Q: What is the target, and where does the binder sit?

A: It is an acyl carrier protein from Actinomycetes. The site is a largely helical, hydrophobic patch with acidic residues along its edge. All structures and binding outcomes here are computed, not measured.

Q: Here is the target: MSTPWEDRFERVLRPHLVHLDEGSGIPADRRLIELGLDSLSVVNLLMDLEDEYGIGFPDDQLNAETFATAGRLWTVLSELRV

And here is the starting 71-residue minibinder: SMTVMEIVRRLLELFKEAAEEDDFEVMRETWDLLDYIYEKEGLGGNEEAREIYKELFIIFREVLKEKRAQQ

Binder Asp35, in helix 2, has no stable target contact. Is Asp35 to Leu an upgrade for binding?

A: Yes, a large predicted upgrade, and this mutant becomes the reference, the best design so far, on which substitutions build. Leu35 rests against target Ser39, and binder Trp31 gains a hydrogen bond to that serine's backbone. A nonpolar side chain probably suits this spot better than a carboxylate facing an acidic protein.

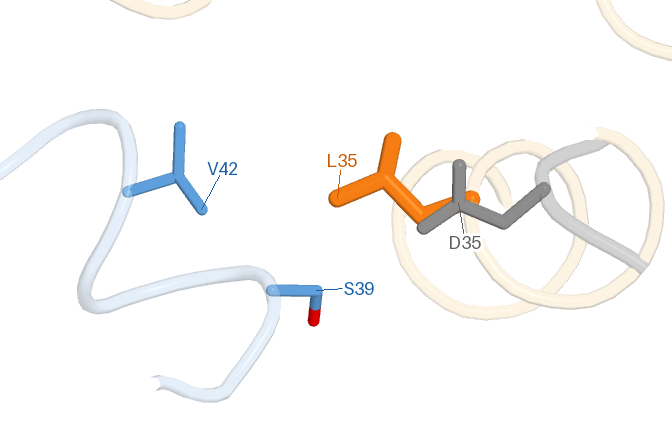
Asp35 to Leu near target Ser39 and Val42, with the old side chain gray, the new orange and target residues blue. Throughout, dashed lines are the polar contacts of just the one model drawn; the text goes by what most predictions agree on, which may be fewer bonds.

Q: Binder loop residue Asp23 has no lasting contact, Arg28 in helix 2 grazes target Leu40, and Lys65 in helix 3 meets target Met47. Do Asp23 to Ser, Arg28 to Lys and Lys65 to Arg disrupt association?

A: No, predicted association is promoted, making this the reference. Arg65 keeps Met47, hydrogen-bonds to its backbone and forms salt bridges with target Glu50 and Asp51. The other positions' contacts are unchanged. Arginine's reach toward the acidic edge may help, but its effect isn't isolated.

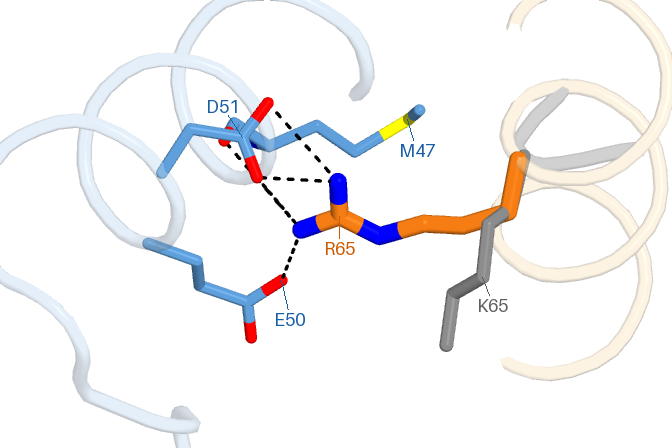
Lys65 to Arg near target Met47, Glu50 and Asp51.

Q: Binder Trp31 touches target Ser39 and Val43. In helix 3, Tyr53 covers target Leu62, Asn63 and Ala64, while Phe57 nestles among target Val42, Val43, Leu46, Leu62 and Phe67. Is binding impaired by Trp31 to Phe, Tyr53 to Leu and Phe57 to Met?

A: Yes, severely, in the prediction. Phe31 loses Val43 and the hydrogen bond, Leu53 keeps only Ala64, and Met57 loses Val42, Val43 and Leu46. Shrinking three aromatics together probably leaves the patch poorly covered.

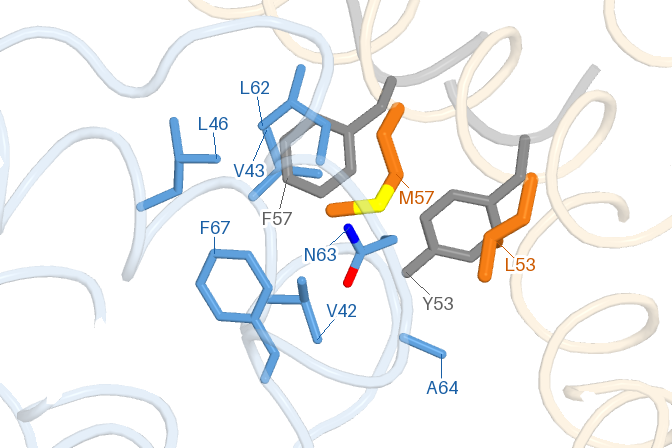
Phe57 to Met and Tyr53 to Leu near target Val42, Val43, Leu46, Leu62 and Ala64.

Q: Would Tyr53 to Leu alone, removing the ring over target Leu62 through Ala64, tighten or loosen the grip?

A: Loosen it, as modelled. Leu53 only brushes Ala64, suggesting that this stretch needs a broad ring to span it.

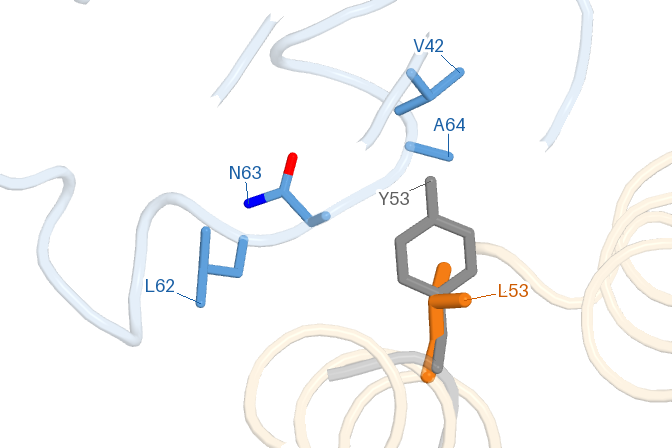
Tyr53 to Leu near target Leu62, Asn63 and Ala64.

Q: Binder Phe24, in helix 2, has no persistent contact. Is Phe24 to Val an upgrade?

A: No, a predicted downgrade. Val24 skims target Leu40 and binder Lys28 pairs with target Asp38, but target Ser39 loses its Leu35 contact and Trp31 hydrogen bond. Helix 2 may sit differently.

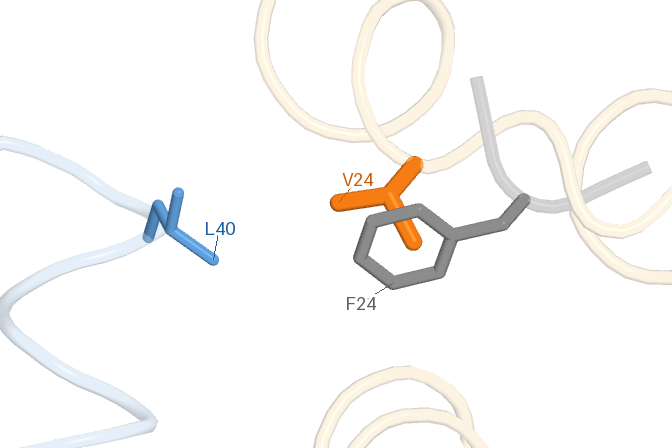
Phe24 to Val near target Leu40.

Q: Neighbouring Glu25 doesn't engage the target either. Does Glu25 to Gln disrupt association?

A: No, computed association is essentially unaffected. Gln25 finds no partner on the target, and the reference stays.

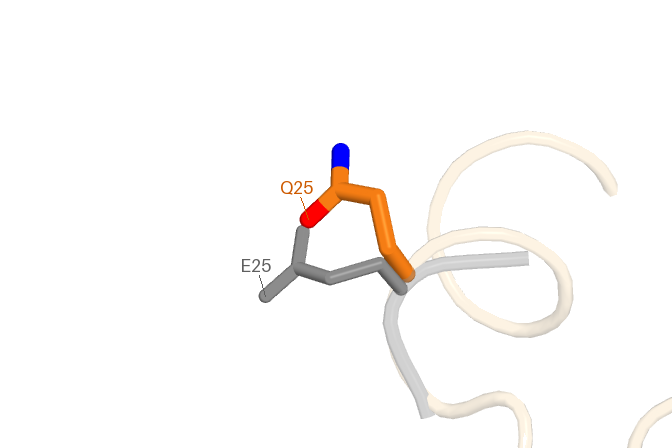
Glu25 to Gln, with no target residue nearby.

Q: Is binding impaired by binder Phe57 to Tyr, amid target Val42, Val43, Leu46, Leu62 and Phe67?

A: Yes, predicted binding is greatly impaired. Tyr57 loses Val42 and Phe67. The added hydroxyl probably fits badly in this nonpolar hollow.

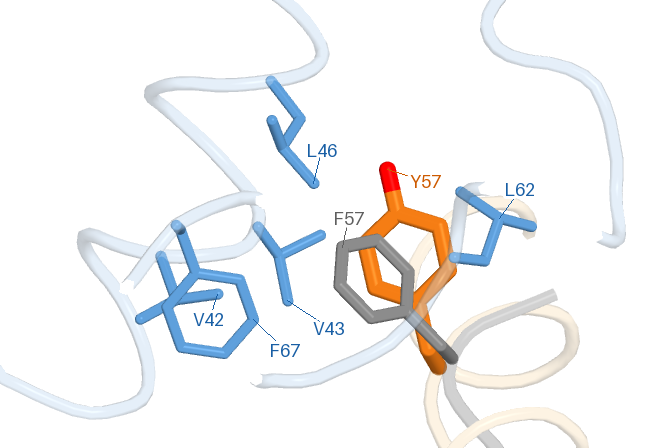
Phe57 to Tyr among target Val42, Val43, Leu46, Leu62 and Phe67.

Q: Binder Glu20 in helix 1 and Leu34 in helix 2 lack stable contacts, while Trp31 holds target Ser39 and Val43. Would Glu20 to Lys, Trp31 to Phe and Leu34 to Phe tighten or loosen the grip?

A: Tighten it, by prediction, and all three enter the reference. Phe31 touches only Ser39, without the hydrogen bond, and Lys20 and Phe34 stay off the target. Binder Asp32 now bonds to Ser39's backbone, though near the like charge of target Asp38. Binder Lys28 gains a salt bridge to Asp38, while Arg61 loses one to target Glu50. Helix 2 may settle better, but no single substitution can be credited.

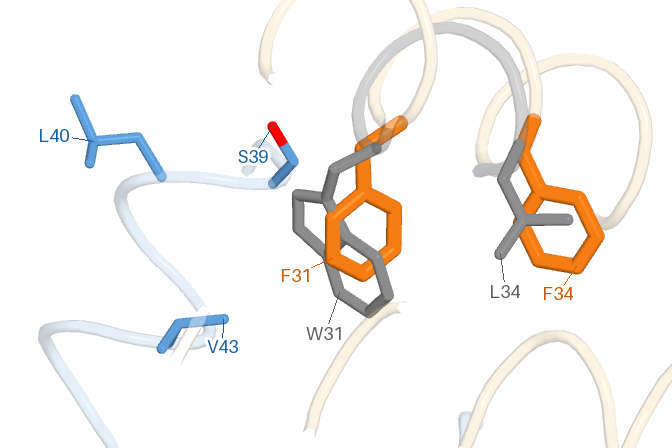
Trp31 to Phe and Leu34 to Phe, with target Ser39, Leu40 and Val43.

Q: Binder Glu21, in helix 1, sits off the interface. Is Glu21 to Asn an upgrade?

A: No, a predicted sideways move, and it isn't kept. Asn21 also stays clear of the target.

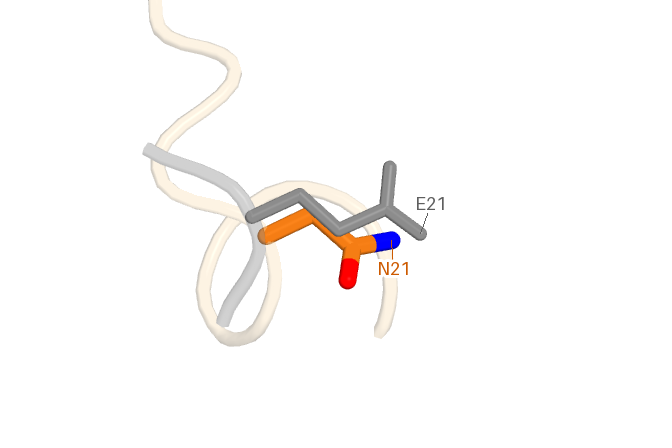
Glu21 to Asn, with no target residue in range.

Q: Binder Lys28 meets target Asp38 and Leu40, Tyr53 spans target Leu62 through Ala64, and Leu64 in helix 3 touches target Leu40, Val43 and Met47. Do Lys28 to Arg, Tyr53 to His and Leu64 to Ile disrupt association?

A: Yes, modelled association is disrupted. Arg28 keeps both partners, but His53 loses Leu62 and Ile64 loses Met47. Thinner hydrophobic coverage is a plausible cause.

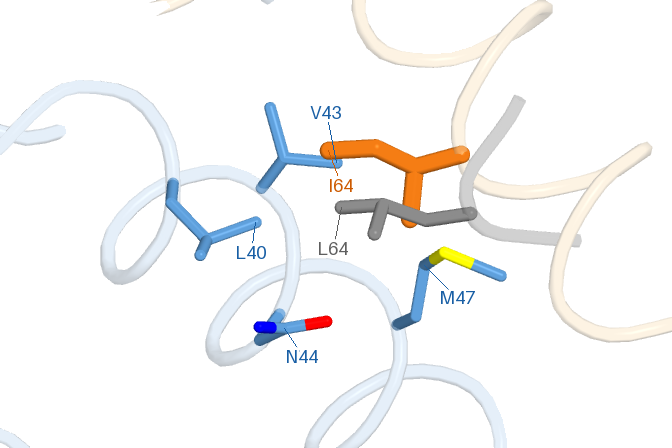
Leu64 to Ile near target Leu40, Val43, Asn44 and Met47.

Q: Binder Met27 in helix 2, Gly45 in a loop and Glu55 in helix 3 have no regular target partners. Is binding impaired by Met27 to Ala, Gly45 to Pro and Glu55 to Gln?

A: Yes, it is predicted to suffer. None gains a contact, and Lys28's salt bridge to target Asp38 disappears, so the effect seems indirect.

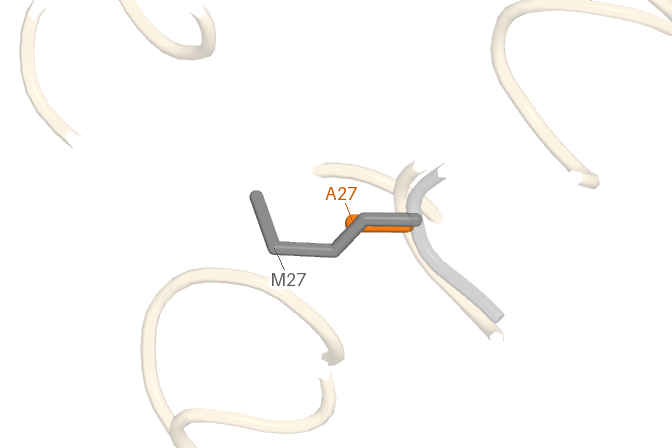
Met27 to Ala, with no target residue nearby.

Q: Would Met27 to Ala and Glu55 to Gln tighten or loosen the grip alongside Glu13 to Arg, at a noncontacting position in binder helix 1?

A: Loosen it, the prediction says. The new residues stay off the target, and the same bridge goes. That casts suspicion on the shared substitutions, perhaps through lost internal support from Met27, without separating them.

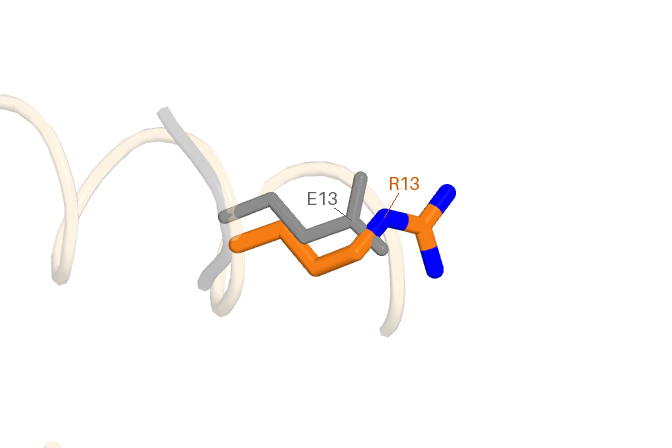
Glu13 to Arg, with no target residue in range.

Q: Binder Val4, Phe15 and Ala19, in helix 1, make no lasting target contact. Are Val4 to Pro, Phe15 to His and Ala19 to Val an upgrade?

A: No, computed binding is about level, so the reference stands. The replacements also lie outside the interface.

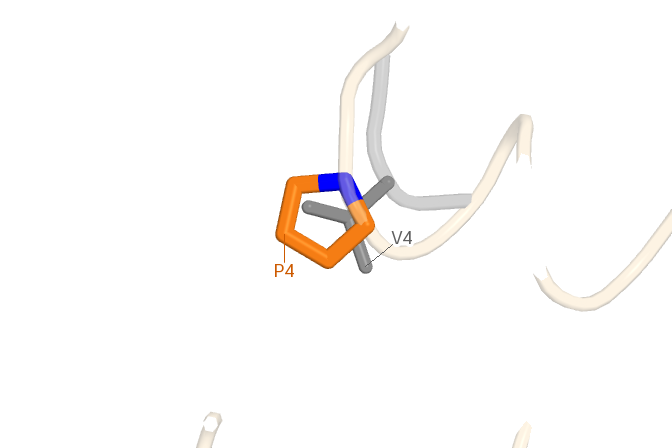
Val4 to Pro, with no target residue nearby.

Q: Binder Phe31 and Leu35 lean on target Ser39. Arg61, in helix 3, touches target Val43 and Met47 and pairs with Asp59. Do Phe31 to Tyr, Leu35 to Val and Arg61 to Tyr disrupt association?

A: Yes, this mutant's predicted association is badly disrupted. Tyr31 keeps Ser39, but Val35 leaves it and merely grazes target Ile33. Tyr61 adds hydrophobic contacts and a hydrogen bond to target Glu50, yet the salt bridges to target Asp59 and Asp38 vanish. Lost charge pairing and a shorter residue 35 may both contribute.

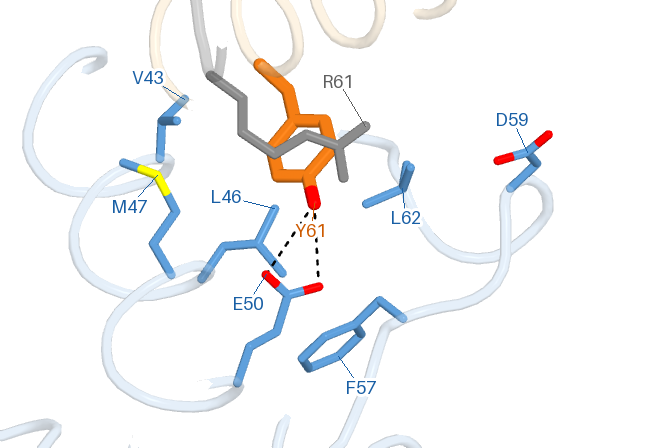
Arg61 to Tyr near target Val43, Leu46, Met47, Glu50, Asp59 and Leu62.

Q: Is binding impaired by binder Leu35 to Asn alone, at that contact with target Ser39?

A: Yes, impaired, as modelled. Asn35 scarcely reaches Ser39. Like the original aspartate, it is polar and probably covers this spot less well than leucine.

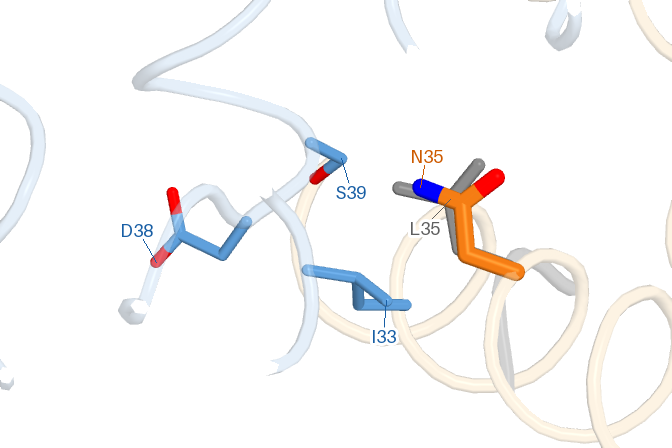
Leu35 to Asn near target Ile33, Asp38 and Ser39.

Q: Binder Glu62, in helix 3, has no stable target partner. Would Glu62 to Ala tighten or loosen the grip?

A: Likely neither, by prediction. Ala62 makes no contact either and isn't carried forward.

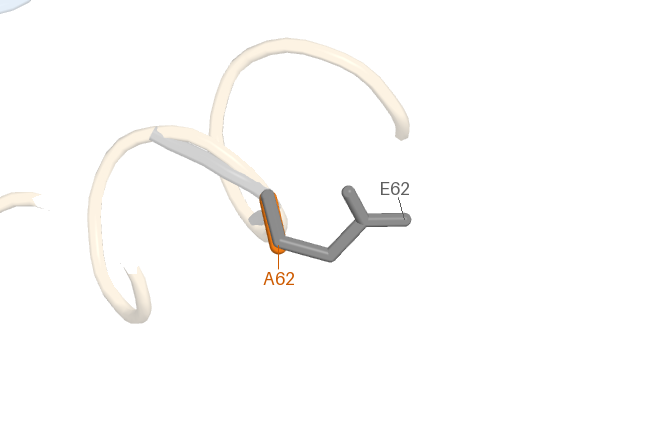
Glu62 to Ala, with no target residue in range.

Q: Binder Phe24 now brushes target Leu40, Thr30 in helix 2 has no firm contact, and Phe57 fills the target's hydrophobic hollow. Are Phe24 to Leu, Thr30 to Ile and Phe57 to Met an upgrade?

A: No, a predicted downgrade. Leu24 and Ile30 don't engage, and Met57 loses target Val43 and Leu46. A flexible chain probably fills the hollow less well than a ring, though the other substitutions may share the blame.

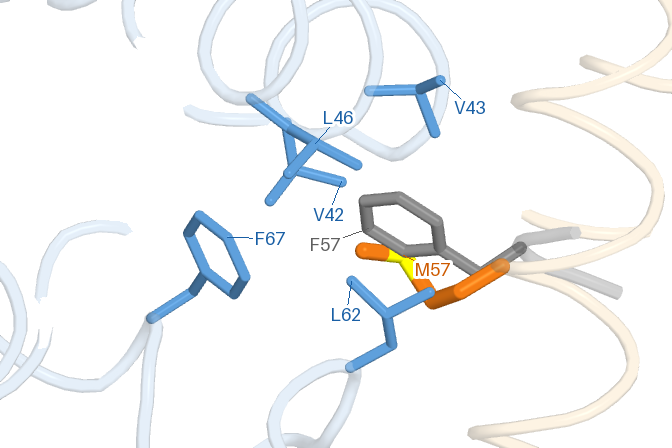
Phe57 to Met among target Val42, Val43, Leu46, Leu62 and Phe67.

Q: Which design comes out best?

A: The one carrying Glu20 to Lys, Asp23 to Ser, Arg28 to Lys, Trp31 to Phe, Leu34 to Phe, Asp35 to Leu and Lys65 to Arg. It is predicted to bind far better than the start, with a confidently modelled interface.

Its sequence is: SMTVMEIVRRLLELFKEAAKEDSFEVMKETFDLFLYIYEKEGLGGNEEAREIYKELFIIFREVLREKRAQQ

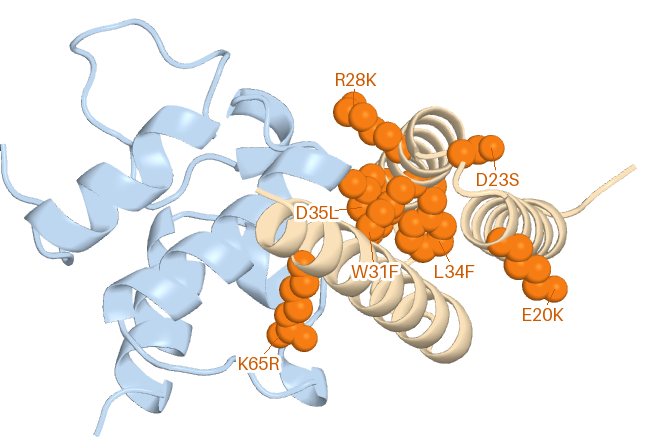
The final complex, with the target pale blue, the binder pale orange and substituted side chains as orange spheres.

Q: What does this target want from a binder?

A: The predictions favor a hydrophobic face on binder helix 3: Phe57 in the hollow, Tyr53 across target Leu62 through Ala64, and Phe60 and Leu64 over target Leu40 and Val43. On helix 2 they favor nonpolar Leu35 against target Ser39, beside an aromatic residue 31.

Around that core, the favored design offers positive charges: binder Lys28 to target Asp38, Arg61 to target Asp59, and Arg68 to target Asp48 and Asp51. Binder Arg65 ends up touching Met47 without its earlier salt bridges. Positions 60 and 68 are never varied, so their roles rest on modelled contacts alone.

The predictions argue against a hydroxyl at binder position 57, leucine at 53, aspartate or asparagine at 35, and valine at 24. Less certainly, since those mutants combine substitutions, they also discourage methionine at 57, removing the charge at 61 and trimming Met27.